Mutating a nanobody against a bacterial DUF7689 domain

The surface this nanobody covers on the bacterial DUF7689 domain-containing protein runs from a hydrophobic helix face, across neighboring strands with both nonpolar and charged side chains, to the C-terminal tail. All the structures here are models, and every effect on binding is a computational judgment of the modelled interface, not a measurement.

Target sequence: MESLVEVFGGLDYEPCGNNGLESGFEKIALYERDGRFEHAALQTSTGRWRSKMGEGPVIEHPSPESLADGMYGNPTILMRRRRG

Starting nanobody: QVQLQESGGGLVQAGGSLRLSCTASGRTSGLISAGWFRQAPGKEREFVATVVLAVGITDYADSVKGRFTISRDNAKNTVYLQMNSLKPEDTAVYYCAASLYLDAYSPSDFAYWGQGTQVTVSS

This is the structural model for those sequences.
């Protein structure tokens, strides 16, 4: 299985250093567990984040860190891509 | 260079269910999200649901939350819309759309569109 870092890197996303809204960019946070990146959170237009909870619901949360140290690991990589 | 083809539309009684499919062909490797829109006669095209293809993060119009479910099968380049508890106001042409963006909601966010499939919900 291709890791999410490889998936988003192949879509021209690049690592970035902050989780704030940046005009003209779309961001995702990638969670690391056991050296693997298999969970992500999407930054919404309000600066909050959305995650798919396995086979459960999509939830909205205030930051990538609000799900840290859970079943999905820790948000160790942020990536962004220019929108448009 | 992306072609989208919807299927699964038809006539159904209120309270019933339908499942729509949308299969993508062509140069699909750059697609980031997919969605469903609908358009009733005399109305503007309306957002229904969206999914981020790589990770399955979804969102829905309030009018369909709890009744409709978008899903995808990336191995088949196919996106689905499961429509339950259908109402006469769900009657519309349903369009599949694909986007190069994560945060896609407006029709202008979607680069590729299907031809549409008719859903008619009788009372």

Numbering runs sequentially along each chain, without an antibody scheme. Mutations are always in the nanobody, and each mutant is compared with the template, meaning the best design so far.

At the start, the nanobody's CDR1 reaches target L11 and Y13. CDR2 lies against target L4, F8, A40, L42, R50 and S51, while CDR3 meets the region around target E26 and I28 and the tail from R81 to G84.

D59→Y in CDR2 is predicted to be very harmful. The aspartate lies against target R50 and forms a salt bridge with it. Tyrosine cannot supply that charge, which may be why the mutant has no reliable placement on the target.

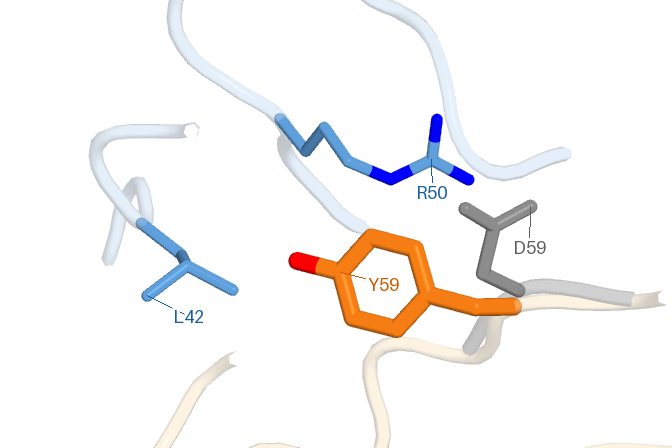
D59→Y overlaid on the template's pose near target L42 and R50, with the old side chain gray, the new one orange and target residues blue. These views use one predicted model apiece and draw its polar contacts as dashes; the text follows the consensus of the predictions, so the two can differ.

G56→Y, also in CDR2, is predicted to be strongly harmful. The glycine only grazes target K52 and V58, yet with tyrosine the model cannot settle on a complex. The loop may need glycine's backbone freedom or lack room for a ring.

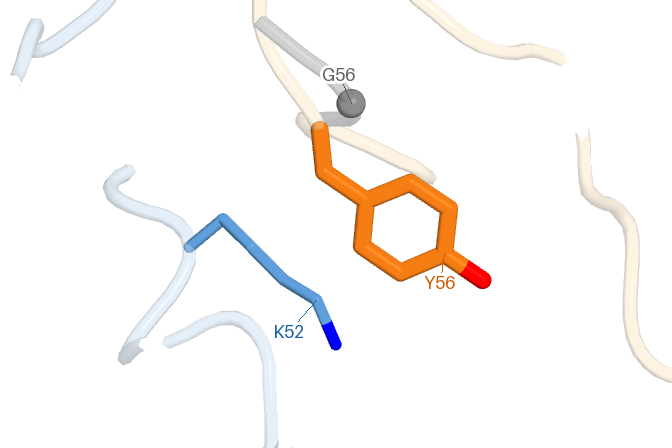
G56→Y overlaid on the template's pose near target K52.

Combining Y101→H and D109→K in CDR3 is predicted to be very harmful. Y101 rests on target R83 and G84, and D109 forms a salt bridge with R83. The mutant's docking is uncertain. A lysine facing arginine is a plausible cause, but the histidine could contribute too.

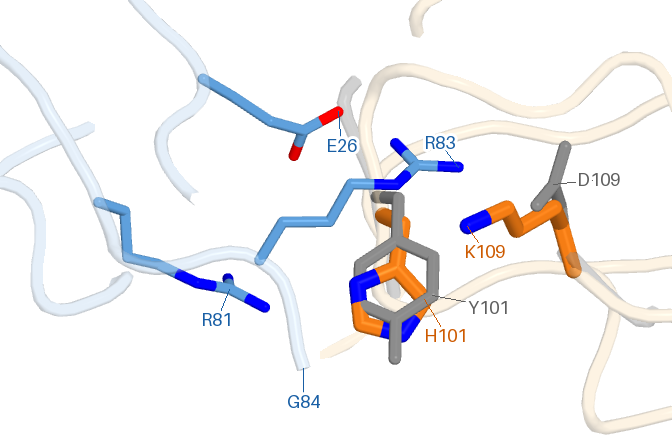
Y101→H and D109→K overlaid on the template's pose near target E26, R81, R83 and G84.

I32→V in CDR1, together with D59→Y, is predicted to be helpful. The shorter V32 keeps target L11 and lets go of Y13, while Y59 lies against target R50. The nanobody's D103 now makes the salt bridge to R50, and Y101 gains contact with target E26 and a hydrogen bond to the G84 backbone. Meanwhile T58 loses its backbone hydrogen bond to target R50, and L102 leaves target L42. Since D59→Y alone fares badly, valine makes the difference in this background, perhaps by letting the loops settle differently. This mutant becomes the template.

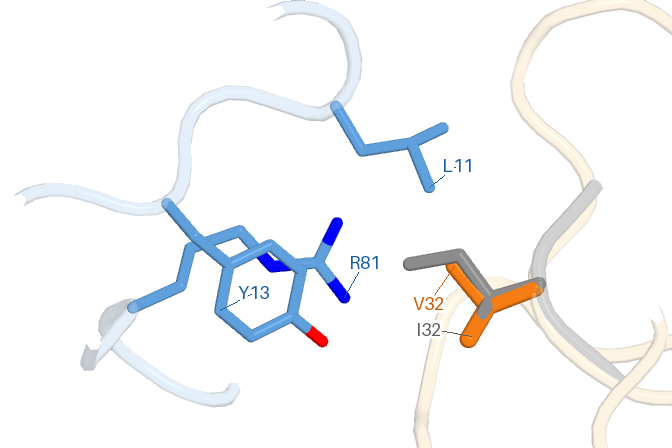
I32→V beside target L11, Y13 and R81.

The CDR3 pair D103→E and Y105→L is predicted to be helpful. E103 keeps the backbone hydrogen bonds to target E26 and R83 and the bond to the S45 backbone. It gives up the R50 salt bridge, but settles against target T44 and S45 and adds a hydrogen bond to S45. Y105 only brushes that serine, and L105 has no lasting contact. T58 and L102 recover their lost contacts, and Y59 reaches target L42, though Y101 slips off E26. Glutamate's extra reach may suit this polar patch, but neither mutation is tested alone. Both go into the template.

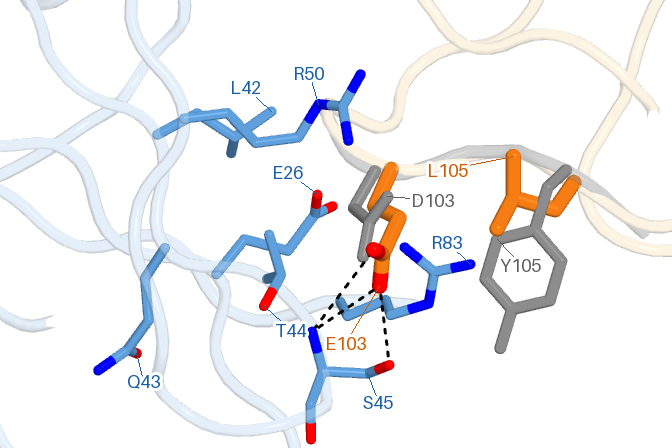
D103→E and Y105→L near target E26, T44, S45, R50 and R83.

V52→R with T58→G in CDR2 is predicted to be severely harmful. V52 sits at the edge of target L42, and T58 hydrogen-bonds through its backbone to target R50. No convincing complex emerges. A long, charged side chain may fit poorly beside leucine, and glycine may loosen the bonded backbone.

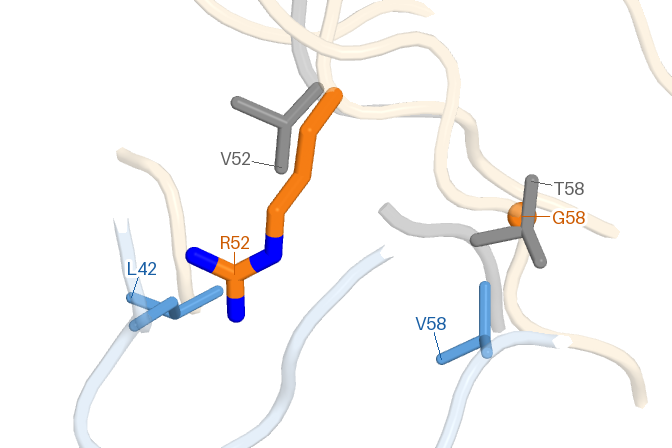
V52→R and T58→G overlaid on the template's pose near target L42 and V58.

A54→L plus Y101→Q is predicted to be very harmful. L54 keeps alanine's contact with target F8 and adds V7, but its neighbor V55 loses target L4. Q101 hydrogen-bonds to target R83, replacing the tyrosine's packing on R83 and G84 and its bond to the G84 backbone. L102 also loses target I28. The new contacts apparently do not repay the losses, and either mutation could be responsible.

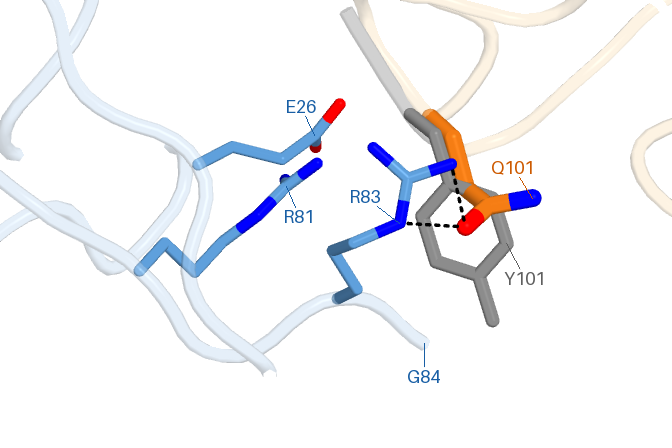
Y101→Q beside target E26, R81, R83 and G84.

Making I57→K and L102→H together is predicted to be strongly harmful. I57 lies on target L42, R50 and S51, and L102 nestles among target Y13, E26, I28 and L42. The model finds no dependable binding mode. Both mutations put polar groups into largely nonpolar packing, and the lysine probably also brings positive charge close to R50.

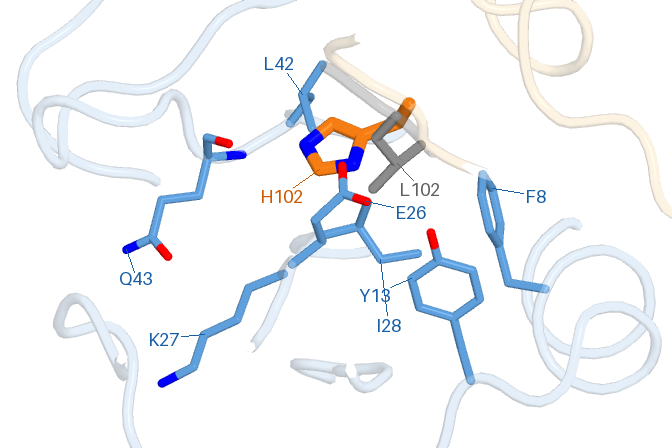
L102→H overlaid on the template's pose near target Y13, E26, I28 and L42.

G56→R with L102→G is predicted to be very harmful. Arginine adds bulk and charge where glycine skims target K52 and V58, while the other mutation removes the leucine that fills the space by target Y13 and I28. Either could account for the uncertain docking of this mutant.

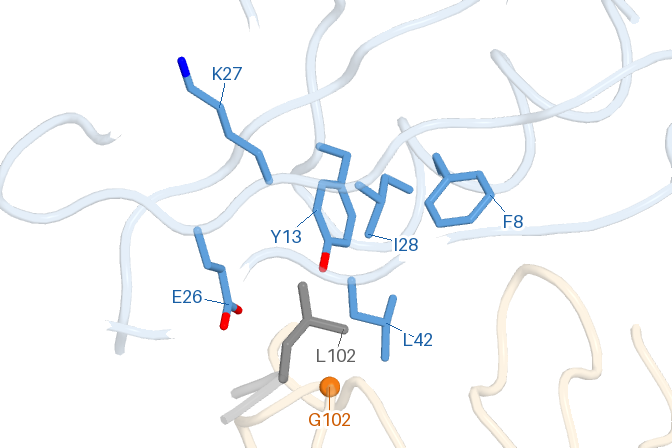
L102→G with target Y13, E26, I28 and L42.

The pair G30→A and G56→K is predicted to be harmful. Position 30 in CDR1 still just brushes target L11, and position 56 still grazes target K52 and V58, so the contacts offer no explanation. Lost flexibility or repulsion between the lysines is possible.

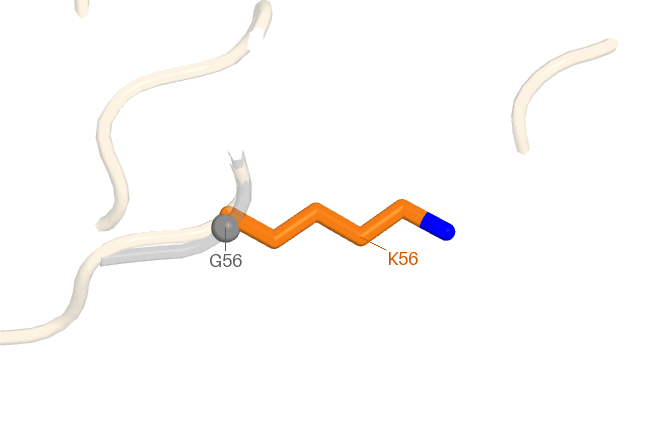
G56→K, with no target residue close enough to be drawn.

V55→F combined with I57→E is predicted to be severely harmful. V55 sits against target L4 and F8 on the helix, and I57 covers target L42, R50 and S51. The mutant cannot be placed with confidence. The ring may crowd the helix, and burying glutamate against L42 may cost more than nearby R50 can offset.

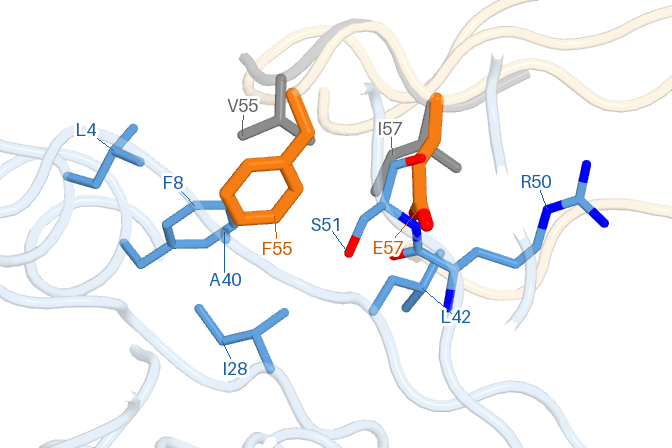
V55→F and I57→E overlaid on the template's pose near target L4, F8, L42, R50 and S51.

Y101→F on its own is predicted to be harmful. The ring stays on target R83, but the contact with G84 and the hydrogen bond to its backbone disappear. CDR2 also adjusts: V52 and V55 gain target L42, Y59 loses it, and I57 reaches target K52. As only a hydroxyl is removed, that group seems to help hold the tail.

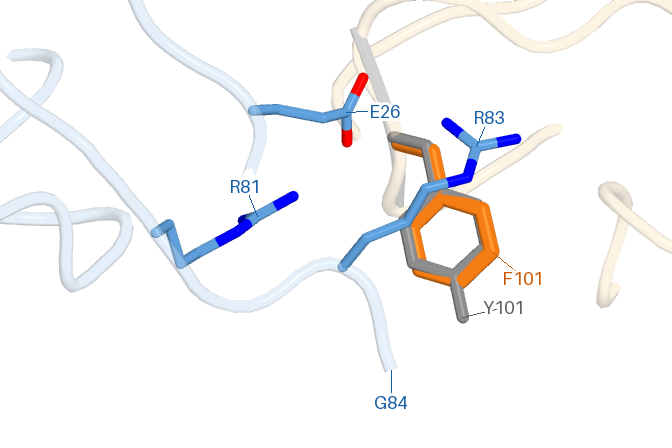
Y101→F beside target E26, R81, R83 and G84.

G30→D is predicted to be helpful. Like glycine, the aspartate makes only glancing contact with target L11, and the one change elsewhere is that L102 comes off target L42. The contacts do not explain the gain, which might reflect loop shape or charge. D30 joins the template.

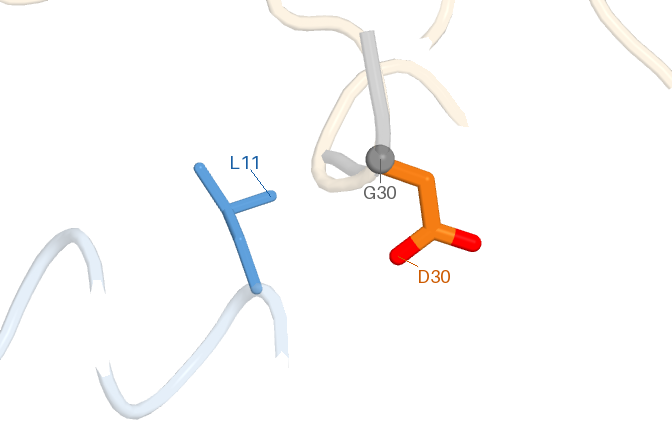
G30→D near target L11.

L102→F is predicted to be very harmful. Phenylalanine keeps leucine's contacts with target Y13, E26 and I28, along with the backbone hydrogen bond to E26, and adds K27 and L42. V52 and I57 also gain contacts, with target L42 and K52 respectively. Nothing lost accounts for the result, so the ring may simply fit this hollow less well despite touching more of it.

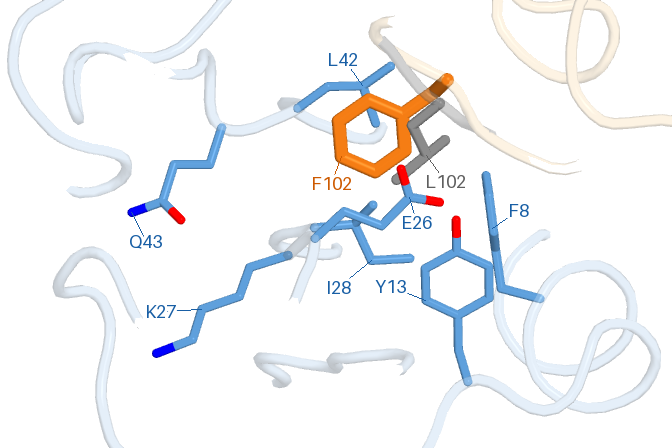
L102→F among target Y13, E26, K27, I28 and L42.

D30→Y is predicted to be strongly harmful. Tyrosine, like aspartate, scarcely meets target L11, and L102 regains target L42. The contacts again give no clear reason, though a small acidic residue may suit this peripheral spot better than a large aromatic one.

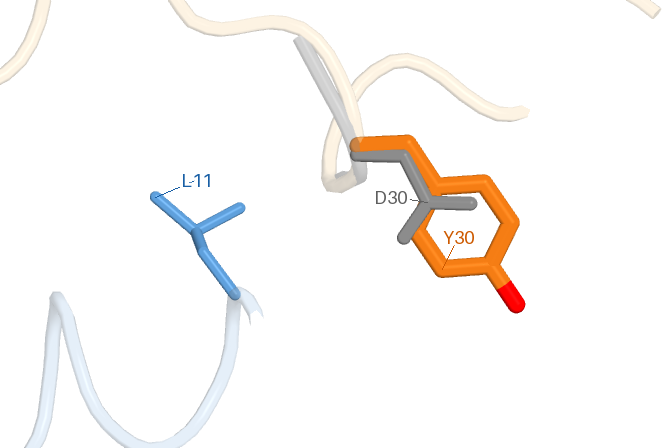
D30→Y near target L11.

Pairing the reversion V32→I with V55→F is predicted to be harmful. I32 only skims target L11, Y13 and R81, whereas valine sits firmly on L11. F55 keeps target F8 and A40 but trades L4 for I28 and F37. D30 gains target L11, while A54 loses F8, I57 loses S51 and Y101 loses G84. The extra bulk seems to shift the fit, though the two mutations cannot be separated here.

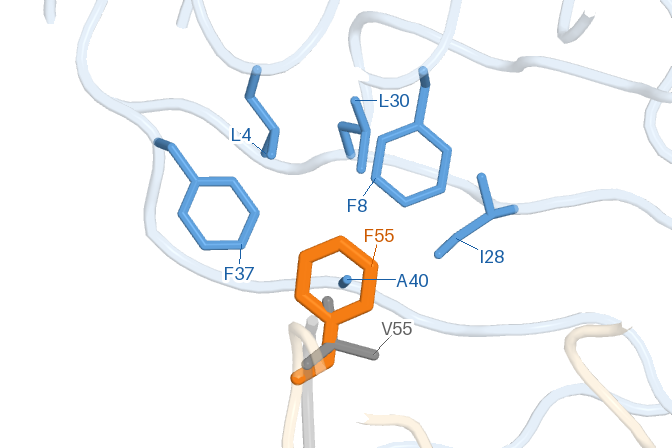
V55→F among target L4, F8, I28, F37 and A40.

Y101→A is predicted to be very harmful. In this template the tyrosine lies against target E26, R83 and G84 and hydrogen-bonds to the G84 backbone, and alanine retains only R83. L102 swaps target I28 for L42, while V52 gains L42 and I57 gains K52. The penalty is larger than for phenylalanine in the earlier template, suggesting that the ring matters as well as the hydroxyl.

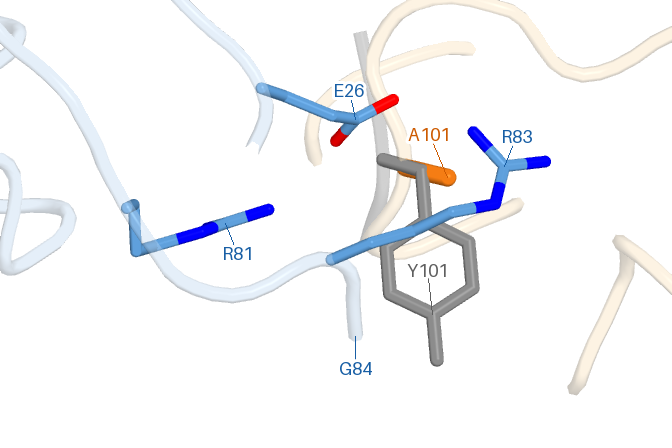
Y101→A beside target E26, R81, R83 and G84.

V52→T is predicted to be harmful. Threonine sits closer against target L42 than valine does, and L102 regains L42 too. The two side chains are similar in shape, so the cost may come from placing a hydroxyl in nonpolar surroundings.

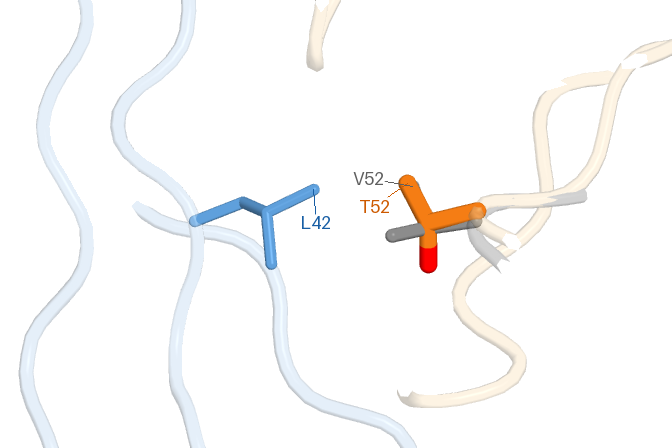
V52→T beside target L42.

The best design overall carries G30→D, I32→V, D59→Y, D103→E and Y105→L. It is predicted to bind far better than the starting nanobody, and its interface is modelled with confidence.

Final nanobody: QVQLQESGGGLVQAGGSLRLSCTASGRTSDLVSAGWFRQAPGKEREFVATVVLAVGITYYADSVKGRFTISRDNAKNTVYLQMNSLKPEDTAVYYCAASLYLEALSPSDFAYWGQGTQVTVSS

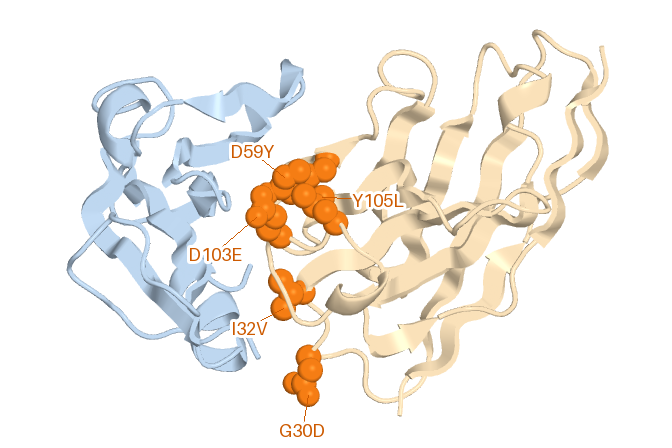
The final complex, with the target pale blue, the nanobody pale orange and side chains that differ from the start shown as orange spheres.

On the target's hydrophobic surface, the predictions favor modest aliphatic side chains. Nanobody V32 covers target L11, A54 and V55 meet the helix around F8, I57 lies on L42, and L102 fits between Y13 and I28. At the tail they favor Y101, with both ring and hydroxyl, and they retain D109 opposite target R83. The backbones of nanobody T58, L100, L102 and E103 supply hydrogen bonds to target R50, R81, E26 and R83.

The predictions also favor E103 by target T44 and S45, and Y59 over target L42 and R50, but each only in company: E103 arrives with L105, and Y59 helps alongside V32. At the edges, they prefer D30, V52 and G56. The things to avoid are aromatic rings at nanobody positions 30, 56 and 102, a polar residue at 52 and a trimmed side chain at 101. A ring at 55 and added positive charge also look unfavorable, although both appear only in double mutants.